# Antibody variants against a helix and loop surface of a heme-binding protein

The antibody Fv covered a surface of the heme-binding protein formed by two helical stretches and neighbouring loops, where charged side chains lay among hydrophobic and small polar ones. Every structure and outcome described here was predicted by computation, and none was measured.

Target sequence: MTTTGKLLDMAKKMAEAAAAKAIAIDVPMVIVICDASGNMVLFNRMEDSLLASMDIATNKAYTAVALKMGTDQAADLAKESGQLFGIASCDKGRMVVFGGGFPIYEGDKIIGGIGVSGGSVAEDMSVAQAGLDVLK

Starting Fv: VH: QVQLVQSGAEVKKPGASVKVSCKAFGYTFTSGTIHWVRQAPGQGLEWVGWIYPGKGKTRYAQKFQGRVTMTRDTSISTAYMELSRLRSDDTAVYYCARRASPLSAELDSWGQGTMVTVSS VL: DIQMTQSPSSVSASVGDRVTIACQASQYIYDGLNWYQQRPGKAPQLLIYAASNLQSGVPSRFSGSGSGTDFTLTINSLQPEDFATYYCQQHDSRPLTFGGGTKLEIK

Folding the sequences together gives this model.
């Protein structure tokens, strides 16, 4: 699959699509893509996005790879009544357990993660999904 | 307690303009957005647009582009919606409503509404 | 534009009844749906945000469920003050759009 620069080229296309959705809904976002090891590949911060969203989007992308699931799915496990209550404080506090982060798949294989932060959870998820949709 | 208080009812002739005011109380006026929503008699709710009072940035529904102008005066915590070239199908109650922060999407406080009647 | 389809357009019910109101989005909107109550002659009031979260001060007999495209507002044990018109509203795209409304009338 991987040739030099191919993951970054994919990440640029995903981030452009995600940014276009964010512009269409007029919500300034931070959009982050990481590789399968959770290392940052691309960081896009739109003007006027929340300062906190820089860290949150980064950690959403990381969490999606680290837990191999959407951060919305992780939220159900992390509830006070859930079996993984407390997971948000694990891994030096990098685990984000609310929606807006997704694994990036090639077939059944996770090749990276996307994380988006700046609006409501539904808005973050929609923007992240717009990024994922370029791979369909 | 959050409150939005709108200007009184207006009767206008076709072709005129109307400017409705919405004064905000009980929160930091510049921290959220003000949306304008109208309701024709016996009909449902229709979004007109929004203004971000902090920077004066606006967005309008395509249907109203070119006829609506939204402004604000932050010194008196007041938003305005001006609709020009009025026609009879602009007869409606016009509401202002608040979106409190970028992290929430709901319109959690509404003004009492301003009836605008357009008749010849 | 995302179209929001509510059903039924009206329902007649008695105090104490359970009522459900459906709302369908023309596109996937995750949990990006709000519910409002509008009593005759009054402004709309927020009931439910993000599909299922009850606004502060709203009685627990109101609940919302659903995600994606299909959403439901449920009112358990209707009270006299619940006879009103109910609107869903999506916030996932622009323009913001509302359902056509469901008028809940006393039987």
């Amino acid at each position: 699959m991987t040739t030099t620069g191919k993951l970054l080229d994919m990440a640029k296309k995903m981030a452009e699509a995600a940014a276009a959705k964010a512009i269409a809904i007029d919500v300034p976002m931070v959009i982050v893509i990481c590789d399968a090891s959770g290392n940052m590949v691309l960081f896009n911060r739109m003007e006027d996005s929340l300062l906190a969203s820089m860290d949150i989007a980064t950690n959403k992308a990381y969490t999606a790879v680290a837990l191999k699931m959407g951060t919305d799915q992780a939220a159900d496990l992390a509830k006070e009544s859930g079996q993984l209550f407390g997971i948000a404080s694990c891994d030096k506090g990098r685990m984000v357990v609310f929606g807006g982060g997704f694994p990036i798949y090639e077939g059944d294989k996770i090749i990276g993660g996307i994380g988006v932060s700046g609006g409501s959870v539904a808005e973050d998820m929609s923007v992240a999904q717009a990024g994922l949709d370029v791979l369909k | 307690q959050v409150q939005l208080v709108q200007s009184g009812a207006e009767v206008k002739k076709p072709g005129a303009s109307v400017k409705v005011s919405c004064k905000a109380f009980g929160y930091t006026f510049t921290s959220g957005t003000i949306h304008w929503v109208r309701q024709a008699p016996g009909q449902g709710l229709e979004w007109v647009g929004w203004i971000y009072p902090g920077k004066g940035k606006t967005r309008y529904a395509q249907k109203f582009q070119g006829r609506v102008t939204m402004t604000r005066d932050t010194s008196i915590s007041t938003a305005y919606m001006e609709l020009s070239r009025l026609r009879s199908d602009d007869t409606a109650v016009y509401y202002c409503a608040r979106r409190a922060s970028p992290l929430s999407a709901e319109l959690d406080s509404w003004g009492q509404g301003t009836m605008v009647t357009v008749s010849s | 534009d995302i179209q929001m389809t509510q059903s039924p357009s009206s329902v007649s019910a008695s105090v104490g009844d359970r009522v459900t109101i459906a709302c369908q989005a023309s596109q996937y909107i995750y949990d990006g749906l709000n519910w409002y109550q509008q009593r005759p002659g009054k402004a709309p009031q927020l009931l439910i945000y993000a599909a299922s979260n009850l606004q502060s001060g709203v009685p627990s007999r109101f609940s919302g469920s659903g995600s994606g495209t299909d959403f439901t507002l449920t009112i358990n044990s209707l009270q006299p003050e619940d006879f009103a018109t109910y609107y869903c509203q999506q916030h996932d795209s622009r323009p913001l759009t509302f359902g056509g409304g469901t008028k809940l009338e006393i039987k």

The helices contributed Lys21, Ile25, Ala122, Glu123, Met125 and Ser126, among others, and the loops included Asp26, Asp48, Leu50 and Ser120. Target residues carry no prefix, while H: and L: mark the antibody's heavy and light chains, each numbered sequentially. Every variant was made from and compared with the parent, the best design at that point.

## 1. Variant at L:Ser93

Mutating L:serine 93 to arginine made the design rank far worse. The serine had only grazed Ile25, and the variant could not be placed confidently on the target. A long, positive side chain may have been unwelcome near Lys21.

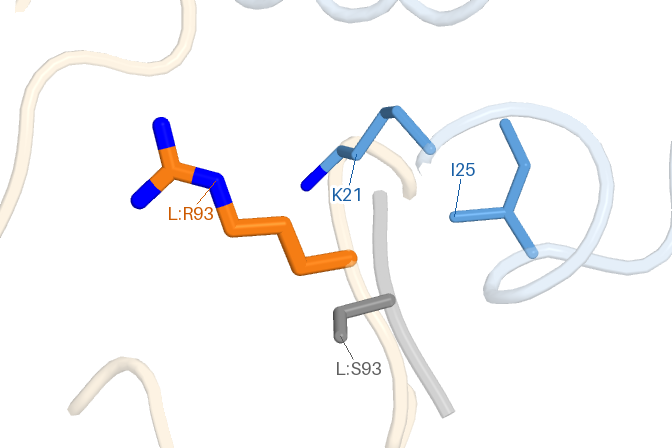
L:serine 93 to arginine, with the old side chain gray, the new one orange, and target residues Lys21 and Ile25 blue. These views use one predicted model apiece and draw its polar contacts as dashes; the text follows the consensus of the predictions, so the two can differ.

## 2. Variant at H:Arg59

Predicted affinity was lower with H:arginine 59 to valine. The arginine had formed a salt bridge with Asp26, which valine cannot do. That loss probably mattered, although the variant's binding geometry was uncertain.

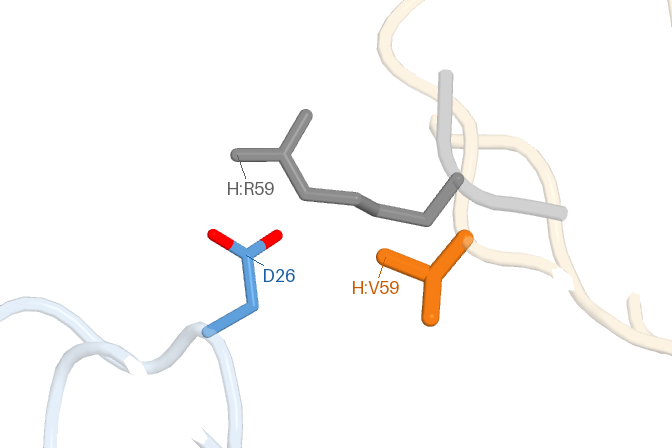
H:arginine 59 to valine, beside Asp26.

## 3. Variant at L:Ile29 and L:Gly32

Together, L:isoleucine 29 to threonine and L:glycine 32 to proline ranked far worse. Both original residues had lightly touched Ala122, and no reliable complex emerged. The mutations may have distorted CDR-L1, but their effects could not be separated.

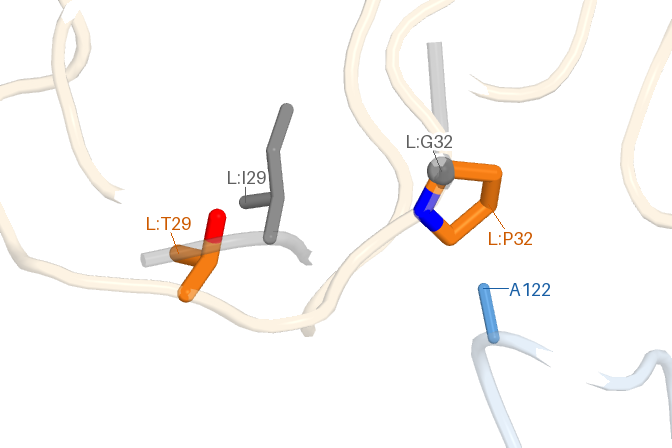
L:isoleucine 29 to threonine and L:glycine 32 to proline, near Ala122.

## 4. Variant at H:Arg59 and L:Tyr30

Combining H:arginine 59 to lysine with L:tyrosine 30 to arginine gave much lower predicted affinity. H:Arg59 had paired with Asp26, while L:Tyr30 had lain against Ala122, Met125, Ser126 and Gln129. The variant's placement was uncertain, but since lysine preserved the charge, losing the aromatic ring seemed the likelier cause.

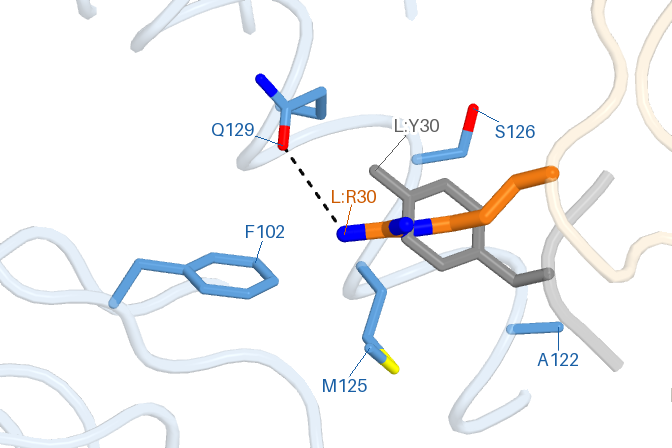
L:tyrosine 30 to arginine, with Ala122, Met125, Ser126 and Gln129.

## 5. Variant at L:Arg94

The variant carrying L:arginine 94 to phenylalanine ranked worse. Arginine had rested against Ile25 and hydrogen-bonded to its backbone. A wholly nonpolar ring may have suited this site poorly, though no dependable model was available to show it.

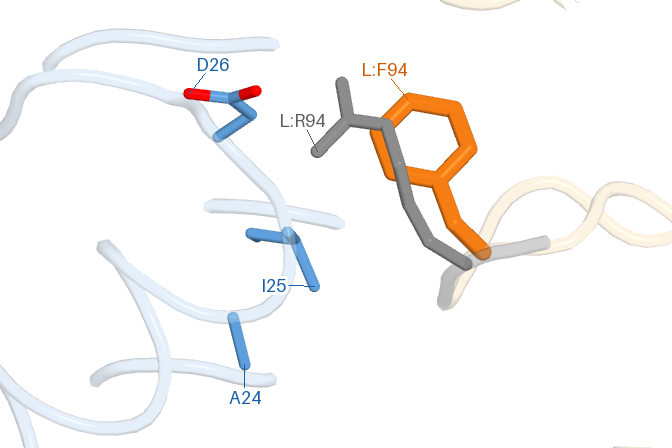
L:arginine 94 to phenylalanine, with Ala24, Ile25 and Asp26.

## 6. Variant at L:Ser93

Mutating L:serine 93 to aspartate gave higher predicted affinity, and this variant became the parent. Where serine had merely brushed Ile25, aspartate formed a salt bridge with Lys21. Charge complementarity would explain both this gain and the earlier loss with arginine.

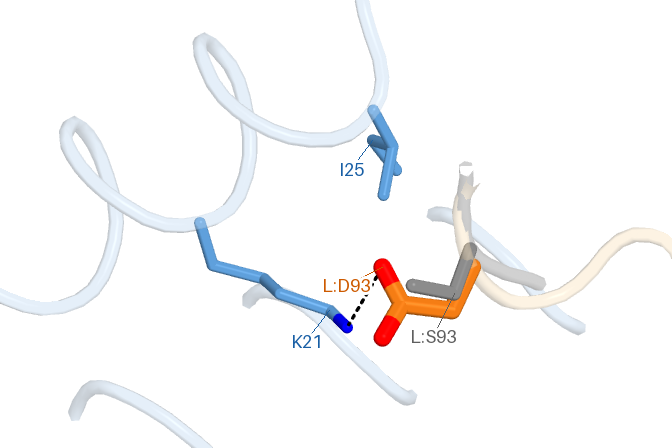
L:serine 93 to aspartate, near Lys21 and Ile25.

## 7. Variant at L:Asp93

With L:aspartate 93 to glutamate, the design ranked worse. The salt bridge to Lys21 persisted, so the contacts did not explain the decline. Glutamate's longer, more flexible side chain may have been costlier to hold in place.

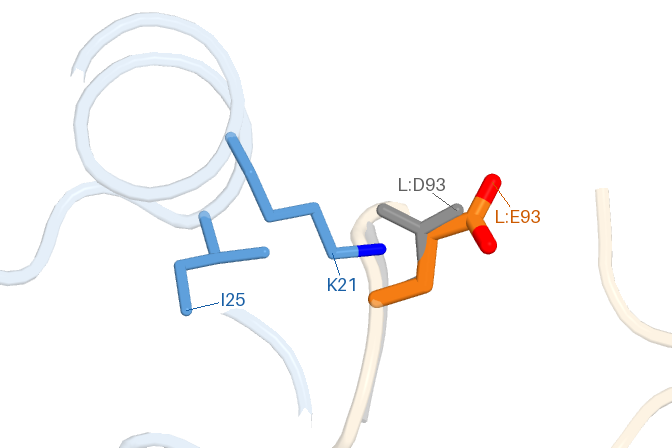
L:aspartate 93 to glutamate, near Lys21 and Ile25.

## 8. Variant at L:His91

The mutation of L:histidine 91 to aspartate ranked better and was carried forward. Histidine had skimmed Ser120, Ala122 and Glu123, whereas aspartate only grazed Glu123. Next door, L:Asp92 settled against Ala122 and lost its hydrogen bond to Ser126. A small adjustment of CDR-L3 may have helped, but the contacts offered no clear explanation.

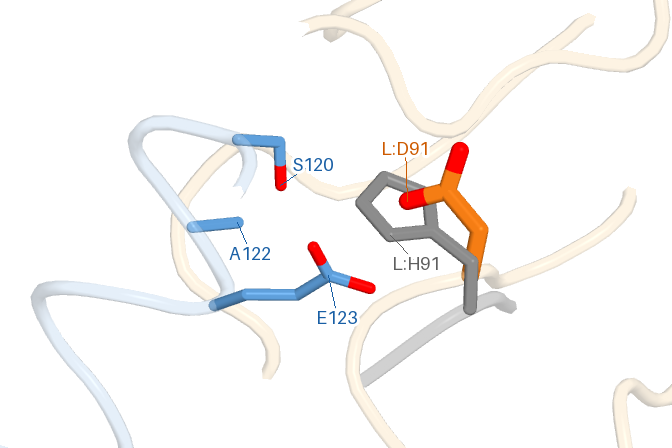
L:histidine 91 to aspartate, with Ser120, Ala122 and Glu123.

## 9. Variant at L:Tyr30

Changing L:tyrosine 30 to alanine lowered predicted affinity sharply. The ring had covered Ala122, Met125 and Ser126, but alanine reached only Met125, and L:Asp92 also lost its packing against Ala122. Together with variant 4, this suggested that the helix favored a broad aromatic face.

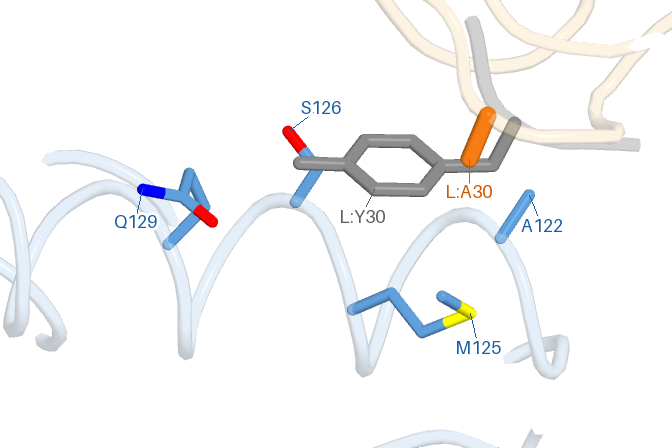
L:tyrosine 30 to alanine, with Ala122, Met125, Ser126 and Gln129.

## 10. Variant at H:Ala105

The variant with H:alanine 105 to serine ranked worse. Alanine had made glancing contact with Ser120 and Glu123, and serine kept only that with Ser120. Such faint contacts explained little, although an unpaired hydroxyl can be costly to withdraw from water.

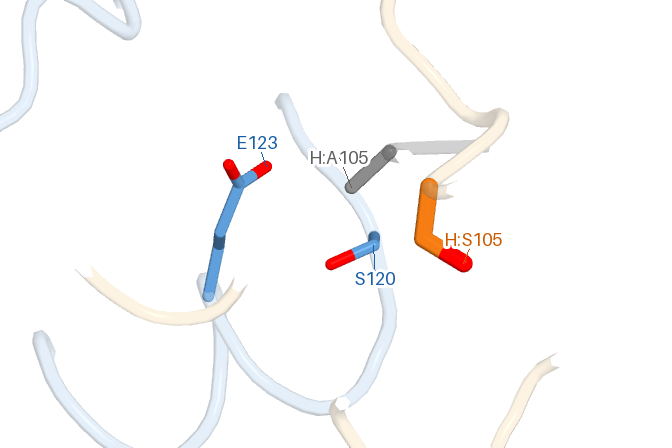
H:alanine 105 to serine, near Ser120 and Glu123.

## 11. Variant at H:Tyr52 and L:Asp92

Together, H:tyrosine 52 to lysine and L:aspartate 92 to valine ranked better, and both entered the parent. The tyrosine had lacked any stable contact, whereas lysine donated a hydrogen bond to the Asp26 backbone. Valine exchanged aspartate's packing against Ala122 for light contact with Ile25, Ala122, Glu123 and Ser126. The new bond or the removal of negative charge near Glu123 could have helped, but neither mutation was tested alone.

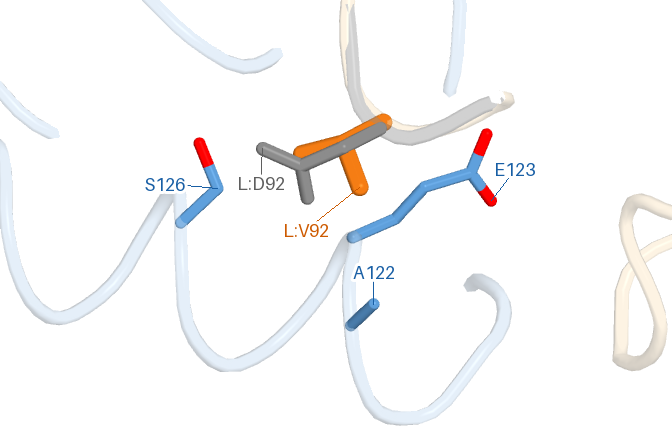
L:aspartate 92 to valine, with Ala122, Glu123 and Ser126.

## 12. Variant at L:Gly32

After mutation of L:glycine 32 to isoleucine, predicted affinity was far lower. Glycine had just reached Ala122, and the variant had no well-defined position on the target. As with proline in variant 3, the site may have lacked room for a side chain or required glycine's backbone freedom.

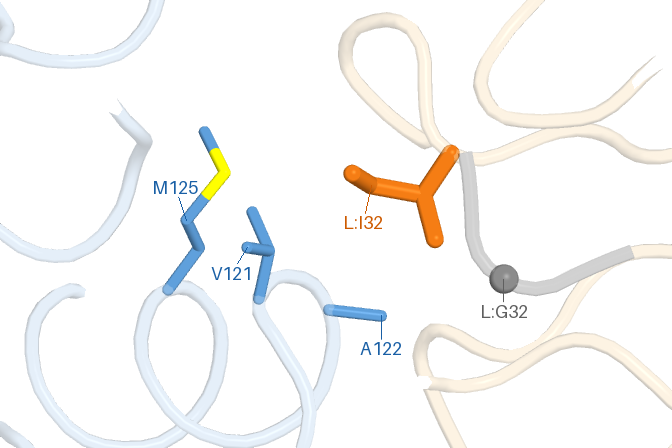
L:glycine 32 to isoleucine, with Val121, Ala122 and Met125.

## 13. Variant at H:Arg99

With H:arginine 99 to glycine, the design ranked far worse. The salt bridge to Glu123 disappeared, and glycine made no lasting contact in its place. This charge pair appeared to be an anchor, though glycine may also have loosened CDR-H3.

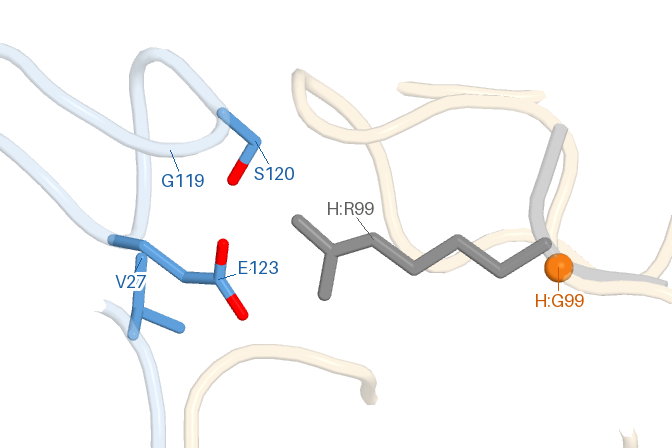
H:arginine 99 to glycine, with Val27, Gly119, Ser120 and Glu123.

## 14. Variant at H:Arg59

On its own, H:arginine 59 to lysine ranked about level with the parent and was not retained. Lysine preserved the salt bridge to Asp26, lay against that residue and hydrogen-bonded to the Ala24 backbone. Either positive side chain seemed sufficient, which further implicated the loss of L:Tyr30 in variant 4.

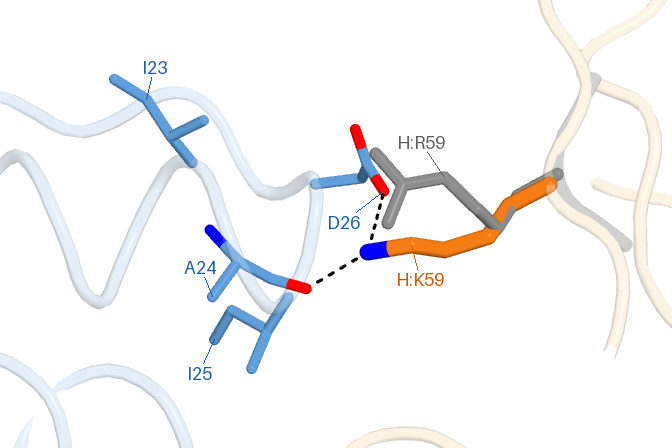
H:arginine 59 to lysine, with Ile23, Ala24, Ile25 and Asp26.

## 15. Variant at H:Leu103 and H:Ser104

Pairing H:leucine 103 to arginine with H:serine 104 to arginine left predicted affinity essentially unchanged, so the parent stood. H:Arg103 kept leucine's packing against Leu50, added packing against Gly119, hydrogen-bonded to Ser117 and the Gly119 backbone, and formed a salt bridge with Asp124. H:Trp50 also gained a hydrogen bond to Asp26. However, H:Arg103 approached the like-charged Lys60, and H:Arg104 made no persistent contact where serine had brushed Ser120. Repulsion and the cost of burying charge may have offset the gains.

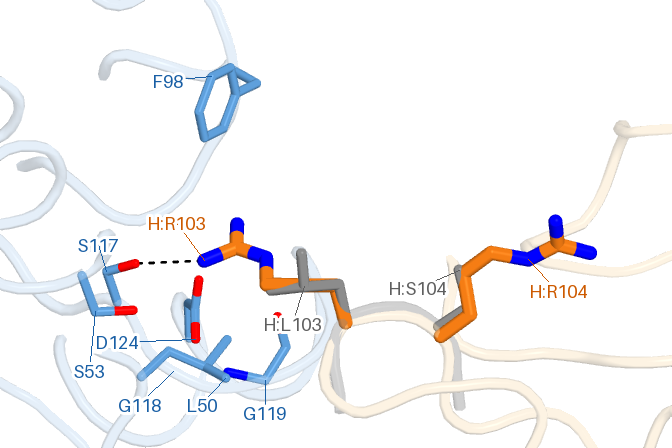
H:leucine 103 to arginine and H:serine 104 to arginine, with Leu50, Ser117, Gly119 and Asp124.

## 16. Variant at L:Arg94

The variant carrying L:arginine 94 to tyrosine ranked about the same, and arginine was kept. Tyrosine still rested against Ile25 but lost the backbone hydrogen bond, along with a salt bridge that arginine made to Glu123 in this parent. Those bonds therefore seemed dispensable here. The contrast with phenylalanine could have reflected tyrosine's hydroxyl or the different parent.

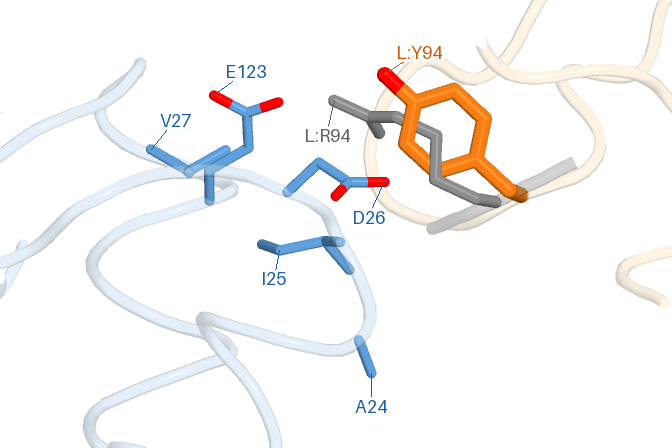
L:arginine 94 to tyrosine, with Ile25, Asp26 and Glu123.

## 17. Variant at H:Pro102

Changing H:proline 102 to threonine made no appreciable difference to predicted affinity, and proline remained. Both residues packed against Leu50, while threonine added a hydrogen bond to the Gly118 backbone and a backbone-to-backbone bond with Ser120. These may simply have replaced comparable bonds to water.

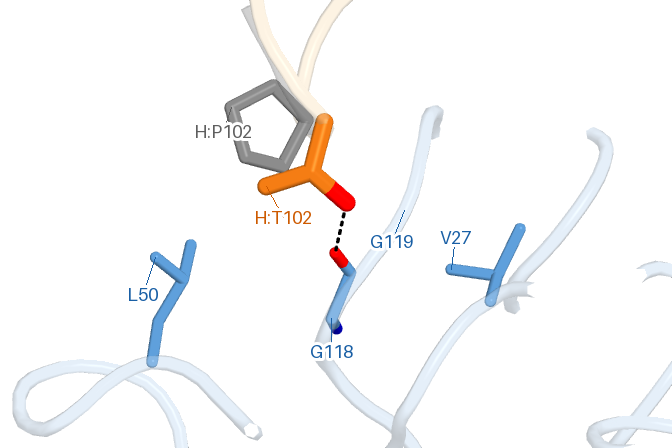
H:proline 102 to threonine, with Val27, Leu50, Gly118 and Gly119.

## The preferred design and its interface

Variant 11 was the best overall and ranked far better than the starting Fv. It carried L:serine 93 to aspartate, L:histidine 91 to aspartate, H:tyrosine 52 to lysine and L:aspartate 92 to valine, and its interface was predicted with confidence.

Final Fv: VH: QVQLVQSGAEVKKPGASVKVSCKAFGYTFTSGTIHWVRQAPGQGLEWVGWIKPGKGKTRYAQKFQGRVTMTRDTSISTAYMELSRLRSDDTAVYYCARRASPLSAELDSWGQGTMVTVSS VL: DIQMTQSPSSVSASVGDRVTIACQASQYIYDGLNWYQQRPGKAPQLLIYAASNLQSGVPSRFSGSGSGTDFTLTINSLQPEDFATYYCQQDVDRPLTFGGGTKLEIK

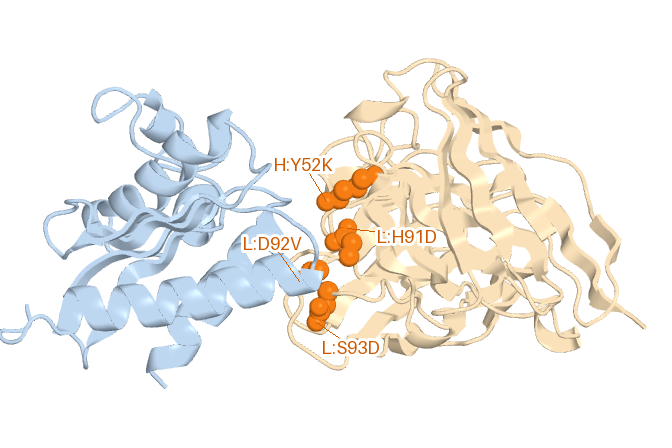
The final complex, with the target pale blue, the antibody pale orange and side chains differing from the start as orange spheres.

The predictions favored a binder that complemented the target's charges: arginine at H:99 opposite Glu123, arginine or lysine at H:59 opposite Asp26, and aspartate rather than glutamate at L:93 opposite Lys21. They also favored tyrosine at L:30 across the helix bearing Met125, glycine at L:32, aspartate at L:91, alanine at H:105, and H:Lys52 together with L:Val92. Arginine or tyrosine served at L:94 against Ile25, while H:102 and H:103 tolerated replacements that preserved packing against Leu50. H:Trp50 met Asp26 and H:Lys55 paired with Asp48, though neither was varied.

The predictions disfavored removing the positive charge at H:59 or H:99, losing the ring at L:30, enlarging L:32, or placing arginine at L:93. Additional polar contacts from CDR-H3 were not enough to raise predicted affinity.